Designing a minibinder against a bacterial lactoylglutathione lyase-like lyase

Target sequence: MENPSTLLVVHNLIVSRYFYVDILGLNIVEEHEDSLKLKSGSHNVFMFQGTMEATNYEHGYNSNSSLVLTVSNLDEKINELKSKGVVFVHKSPNENRWGRYAAFKDPSGIVNELMEFSPNK

Starting binder sequence: MRESKEEREERFKAALREDIEYQRRRVREYGDEDARETLKMLKNLARVLGIEKGDPVYDALIQ

The predicted pose of the binder on its target:
Amino acid sequence: MENPSTLLVVHNLIVSRYFYVDILGLNIVEEHEDSLKLKSGSHNVFMFQGTMEATNYEHGYNSNSSLVLTVSNLDEKINELKSKGVVFVHKSPNENRWGRYAAFKDPSGIVNELMEFSPNK
Amino acid sequence: MRESKEEREERFKAALREDIEYQRRRVREYGDEDARETLKMLKNLARVLGIEKGDPVYDALIQ
């Protein structure tokens, strides 16, 4: 088993491309009529367009976050993304033993997270 | 011939309108709270992109 990748099934590749590339800043590695390969640092993110029913995501039932995107300053990035139209799930960031994080939705209803890792020794 | 910038923009607007209409249907028919939140984000994208009255995307948002 080697390096894991993320696969997202989205409502519309055109809208999702704008969201992940132009808003979130992921890099396009390959672009095809029915699929995208993006990269976040060294991590591959594959996207396929699904049917509207097949991409109906439910939240609050399980841990549905698909990407955790590392940022150096969570509050600054939240403000930047809000100014670009991104909707965050909670009013303020959450915290766990690894750092602070904030969940947001993409155009397909997929929940992703921004995470600022705590400085560790 | 590959797609011009204007053709790409029109495809984007058509796609955005379809997503808005789908989410509005989910809210209308099922009271889907996740769809309502997604619709809010799609409305924000339209606003940030400067989509105005008379554009099919804007009209879909107010139906």
């Amino acid at each position: 088993m080697e390096n894991p990748s993320t696969l997202l099934v989205v409502h519309n590749l055109i809208v999702s491309r704008y969201f992940y590339v132009d808003i979130l800043g992921l890099n396009i590695v390959e672009e095809h009529e029915d699929s995208l390969k993006l990269k976040s640092g060294s991590h591959n993110v594959f996207m396929f367009q699904g049917t509207m029913e097949a991409t109906n995501y439910e939240h609050g039932y399980n841990s549905n976050s698909s990407l955790v995107l590392t940022v150096s300053n969570l509050d600054e990035k939240i403000n930047e993304l809000k100014s670009k139209g991104v909707v965050f799930v909670h009013k303020s960031p959450n915290e766990n033993r690894w750092g602070r994080y904030a969940a947001f939705k993409d155009p397909s209803g997929i929940v992703n997270e921004l995470m600022e890792f705590s400085p560790n020794k | 011939m590959r797609e011009s910038k204007e053709e790409r923009e029109e495809r984007f607007k058509a796609a955005l309108r379809e997503d808005i209409e789908y989410q509005r249907r989910r809210v209308r028919e099922y009271g889907d709270e996740d769809a309502r939140e997604t619709l809010k984000m799609l409305k924000n994208l339209a606003r940030v992109l400067g989509i105005e009255k008379g554009d099919p995307v804007y009209d879909a948002l107010i139906q």

Every structure and outcome described here is computed, and none is measured.

Trial 1 replaces A with K at binder position 15 and K with W at position 40, and predicted binding is essentially unchanged. K15, in the first helix, keeps alanine's contact with target I14 and also reaches target N12. W40, in the second helix, rests on target V87 as lysine did. The added bulk brings no evident gain, and the starting design remains the parent sequence.

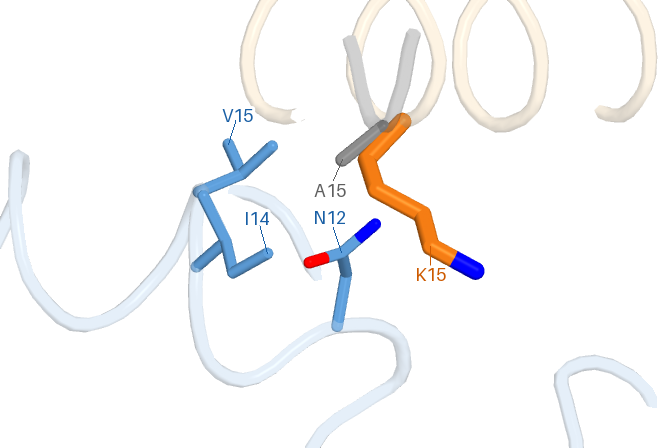
A to K at binder position 15 near target N12, I14 and V15, with the old side chain gray, the new one orange and target residues blue. In every panel, a dashed line is a polar contact in that particular model; the text goes by what most predictions agree on, which may be fewer bonds.

Trial 2, N to Y at position 44 with L to S at position 45, underperforms severely in silico. Binder N44 had hydrogen-bonded to the backbone of target G85, while L45 grazed target Y18, I23 and K84. The variant cannot be placed reliably on the target, so the cause is unclear and both replacements are dropped.

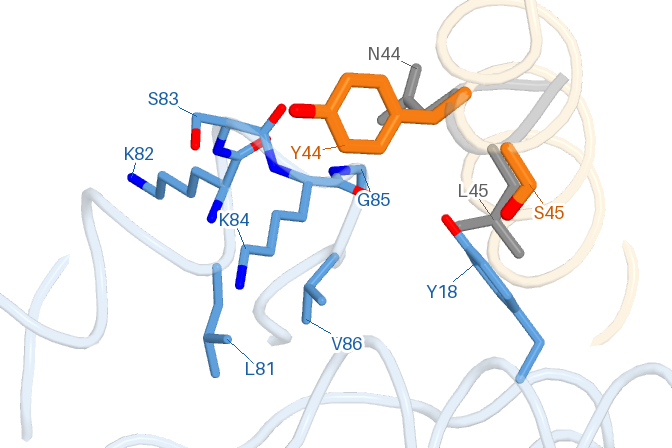
N to Y at position 44 and L to S at position 45, overlaid on the earlier pose near target Y18, K84 and G85.

Trial 3 changes only N to S at position 44 and is predicted to boost binding. Serine keeps the hydrogen bond to the target's G85 backbone. New contacts form elsewhere: binder D19 with target H11, binder T38 with target G109, and binder V48 with target G85. Glycine leaves its backbone exposed, and a shorter hydrogen-bond donor may let the helix settle against it more comfortably. S44 enters the parent sequence.

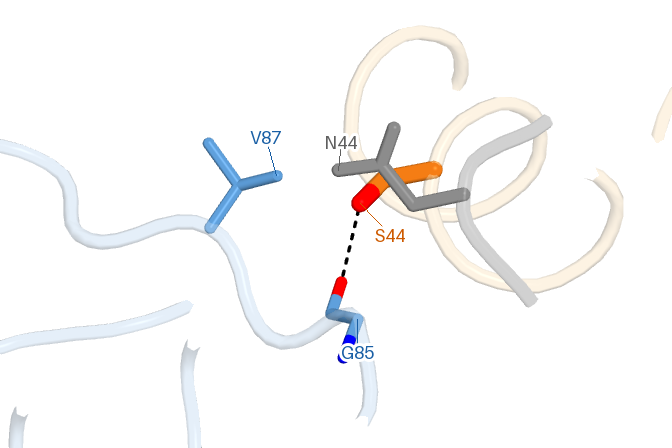
N to S at position 44, beside target G85 and V87.

Trial 4 combines Y to F at position 22 with L to Y at position 45, and it underperforms the parent sequence in silico. Lacking a hydroxyl, binder F22 still touches target H11 and M52 but loses the hydrogen bond to the M52 backbone. Binder Y45 spreads beyond target Y18 to V15, I23 and P107, while binder L16 loses target V15. Either the missing bond or crowding could be responsible, and neither replacement is kept.

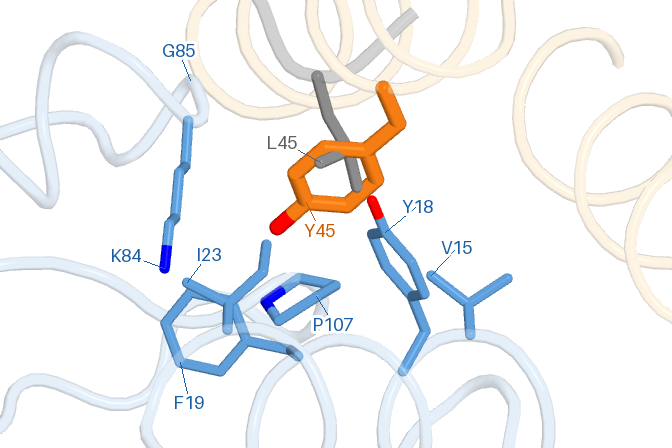
L to Y at position 45, among target V15, Y18, I23 and P107.

In trial 5, A to I at position 15 and V to I at position 48 are predicted to diminish binding sharply. Binder A15 had lain against target I14, and V48 against target K84 and G85. No dependable pose emerges to explain the loss. Position 15 accepted lysine earlier, so length alone seems an unlikely problem there. The pair is discarded.

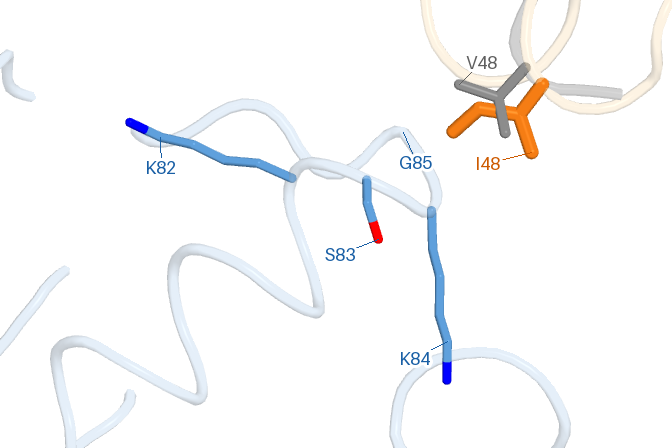
V to I at position 48, overlaid on the earlier pose near target S83, K84 and G85.

Trial 6 makes L to W at position 16 and D to N at position 34, and underperforms badly in silico. Binder W16 only brushes target V15, against which leucine sat well. Binder N34 hydrogen-bonds to target K105 but, being neutral, gives up aspartate's salt bridge; the contacts with target E58 and H59 also vanish. Both losses plausibly matter, and the parent sequence stands.

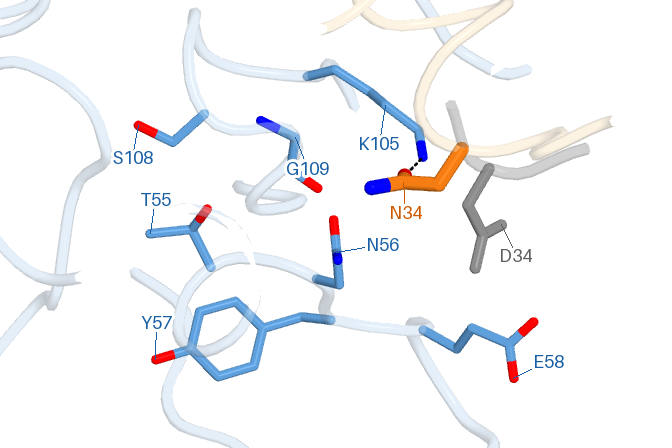
D to N at position 34, near target Y57, E58 and K105.

With E to L at position 3 and D to V at position 19, trial 7 outperforms the parent sequence in silico. Binder position 3 lies in a loop and has no lasting target contact either way. Binder D19 had hydrogen-bonded to target H11; V19 instead leans on target N12, and binder Q23 now bonds to H11. Removing a charge from the interface may ease the cost of shedding water, although valine's share of the gain is not isolated. Both replacements are carried forward.

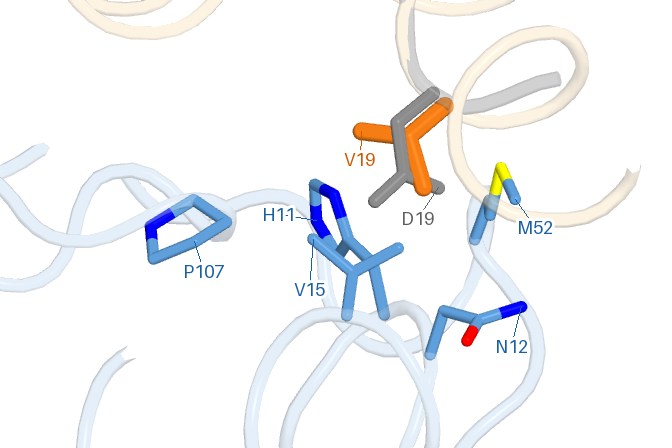
D to V at position 19, near target H11, N12 and M52.

Trial 8, R to K at position 11 with S to Q at position 44, is predicted to diminish binding. Binder K11 skims target I14 just as arginine did. Binder Q44 touches target G85 and V87 but lacks serine's backbone hydrogen bond, the more conspicuous difference. Neither is retained.

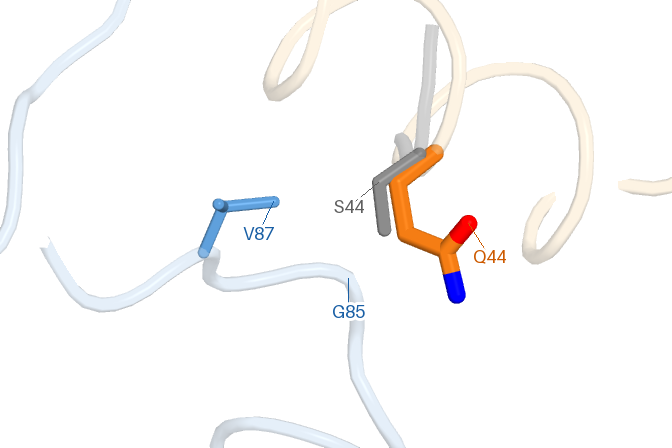
S to Q at position 44, beside target G85 and V87.

Trial 9 makes S to Q at position 44 alone, and it too underperforms in silico. The bond to target G85 again gives way to contact with V87, so this replacement is unfavorable by itself. Serine and asparagine both make that bond, suggesting that glutamine is too long to aim its amide at the backbone. S44 stays.

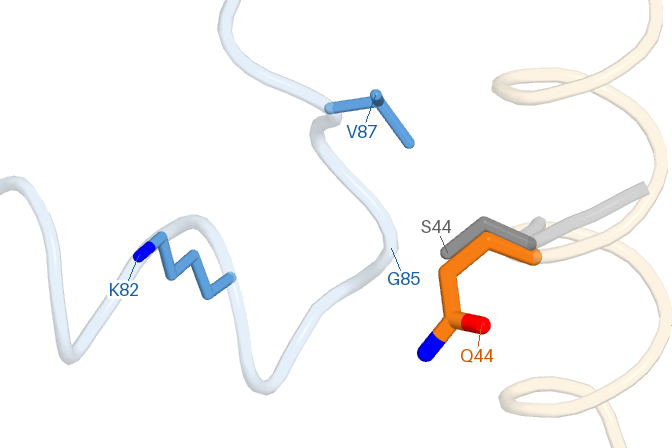
S to Q at position 44, with target K82, G85 and V87.

Trial 10 pairs L to E at position 16 with L to Y at position 45 and is predicted to diminish binding greatly. These binder leucines had rested on target V15 and Y18, respectively, and the variant finds no trustworthy pose. A charge against valine is a plausible liability, but Y45 may also contribute. Both leucines remain.

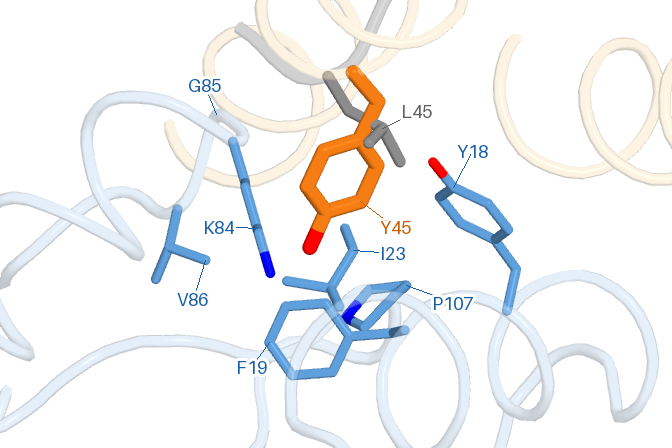
L to Y at position 45, near target Y18, F19, I23 and P107.

In trial 11, D to N at position 32 and L to Q at position 45 underperform in silico. The binder's loop residue 32 loses a faint contact with target N56. Binder Q45 still meets target Y18, while binder T38 loses target P107. A polar amide may suit this largely nonpolar patch less well than leucine. The parent sequence is unchanged.

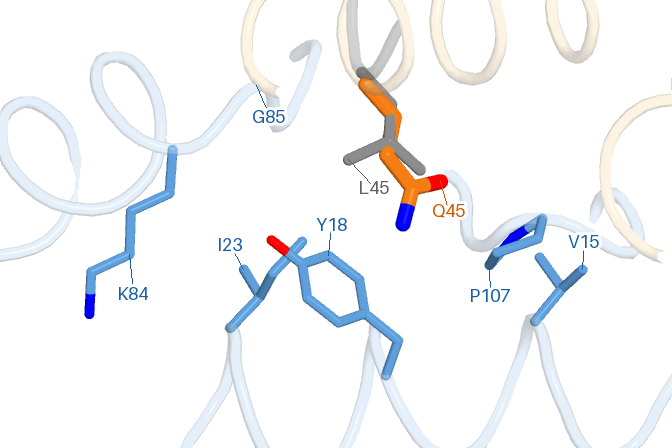
L to Q at position 45, near target Y18, I23 and P107.

A steep drop in predicted binding follows in trial 12, from E to V at position 18 and L to S at position 45. Binder E18 had only grazed target N12 and M52, while L45 lay against target Y18. The variant's placement is too uncertain to interpret. S45, shared with trial 2, is a suspect without being isolated, and the pair is dropped.

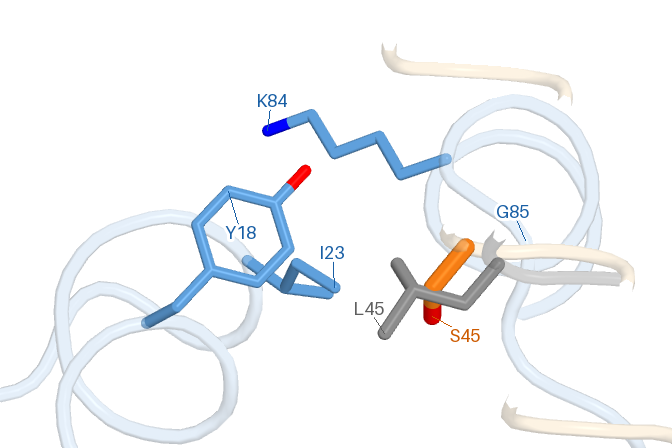
L to S at position 45, near target Y18, I23, K84 and G85.

Trial 13 introduces Y to F at position 22 and S to P at position 44, and underperforms by a wide margin in silico. The hydrogen bonds to the target backbone at M52 and G85 both disappear, as does the salt bridge from binder D34 to target K105. Proline cannot donate a hydrogen bond and may also distort the second helix. Neither replacement is adopted.

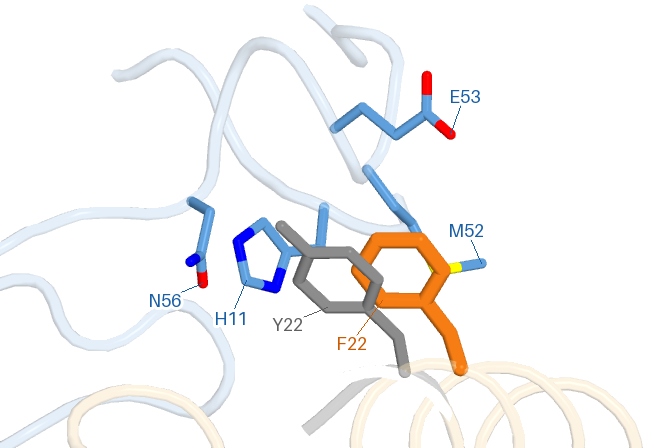
Y to F at position 22, near target H11, M52 and E53.

Trial 14, D to E at position 34 with M to F at position 41, is predicted to diminish binding. Binder E34 preserves the salt bridge with target K105 and reaches G60. Binder F41 keeps methionine's contacts with target F19, V87 and P107 and adds G85, V86 and D106. The contacts do not explain the decline, and the parent sequence is retained.

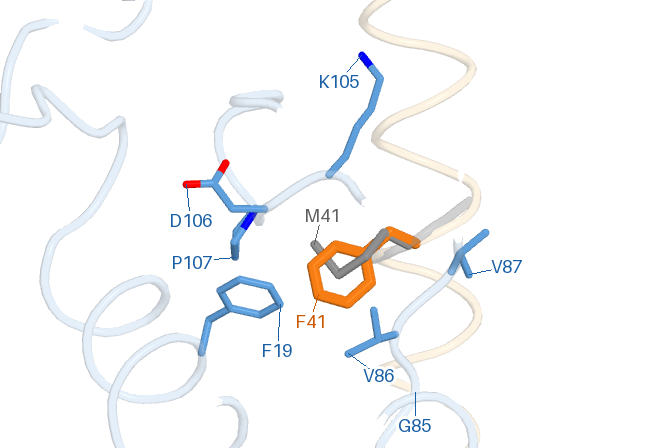
M to F at position 41, among target F19, V87 and P107.

Trial 15 changes L to S at position 45 and L to E at position 49, and falls far short of the parent sequence in silico. Binder S45 hardly reaches target Y18, while E49 touches that tyrosine and hydrogen-bonds to it. The new bond probably cannot repay the loss of nonpolar cover over the ring. Both replacements are discarded.

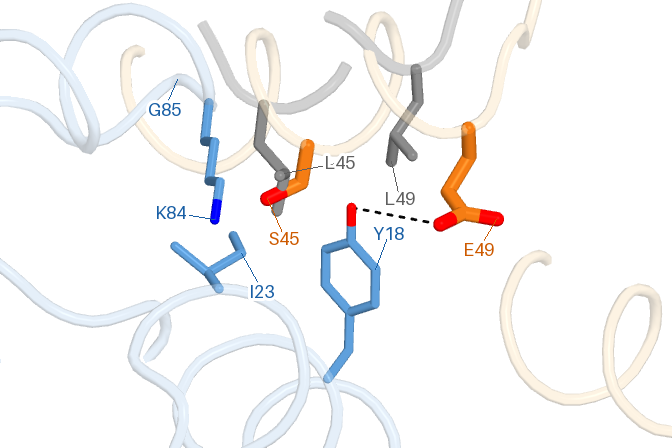
L to S at position 45 and L to E at position 49, near target Y18 and I23.

In trial 16, M to A at position 41 leaves predicted binding about level. Alanine gives up methionine's close contacts with target F19, V87 and P107, but binder L45 trades target Y18 for F19 and G85. The neighbor may be compensating, a reminder that a well-connected residue can be dispensable. M41 stays in the parent sequence.

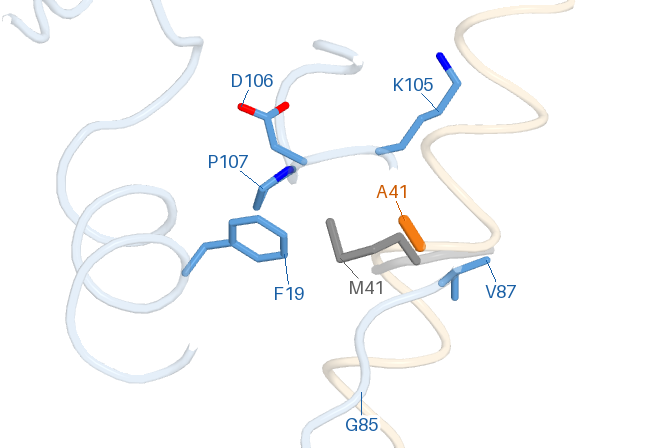
M to A at position 41, near target F19, V87 and P107.

Trial 17, I to K at position 51 with V to F at position 57, is predicted to boost binding. Neither position, in the binder's second and third helices respectively, touches the target consistently before or after. Elsewhere, binder E18 gains target M52, binder K40 gains target V87, and binder L45 moves from target Y18 to G85, while binder T38 and V48 each lose a contact. These shifts offer no clear explanation, though an indirect effect through the binder's fold is possible. Both replacements are kept.

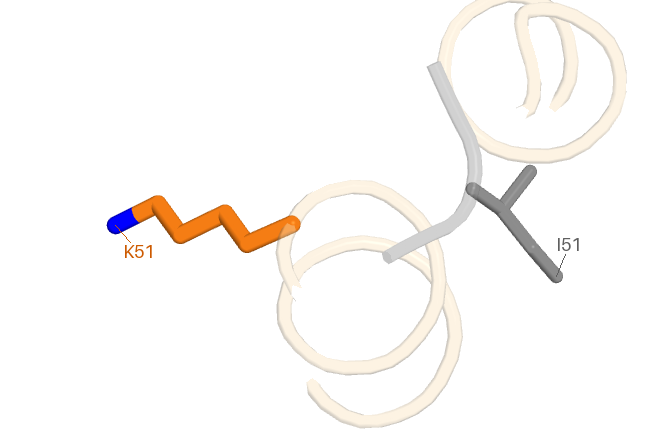
I to K at position 51, with the old binder overlaid on the new pose and no target residue near enough to draw.

This design is the best overall. It carries L3, V19, S44, K51 and F57, has a confidently modelled interface, and far outperforms the starting binder in silico.

Final binder sequence: MRLSKEEREERFKAALREVIEYQRRRVREYGDEDARETLKMLKSLARVLGKEKGDPFYDALIQ

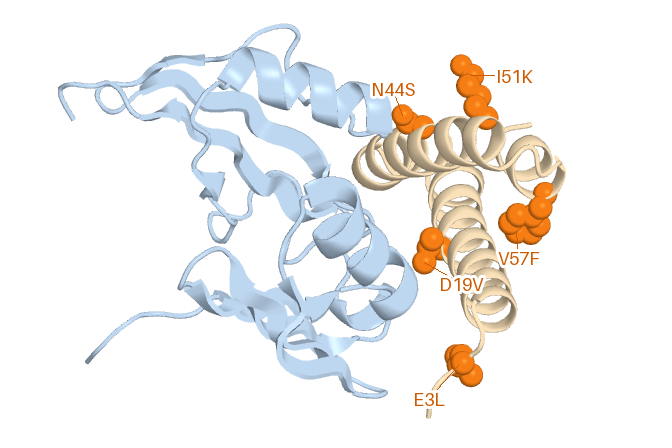
The final complex, with the target pale blue, the binder pale orange and the side chains that differ from the start as orange spheres.

Against this target, the predictions favor nonpolar contacts supported by a few well-placed polar bonds. Binder F12, A15, L16 and L49 cover the target helix bearing I14, V15 and Y18, and binder V19 meets target N12 and M52. Binder M41 and L42 lie against target P107, although alanine is tolerated at 41. The clearest preference is at binder position 44, for a short hydrogen-bond donor facing the target's G85 backbone: serine does better than asparagine or glutamine.

Paired replacements give less certain support for keeping binder Y22, whose hydroxyl reaches the target's M52 backbone, binder D34 opposite target K105, and leucine at binder positions 16, 45 and 49. The predictions argue against polar or charged substitutes for those leucines, aromatic bulk at 16 or 45, and proline or long side chains at 44. They also give no reason to enlarge a side chain merely so that it touches more of the target.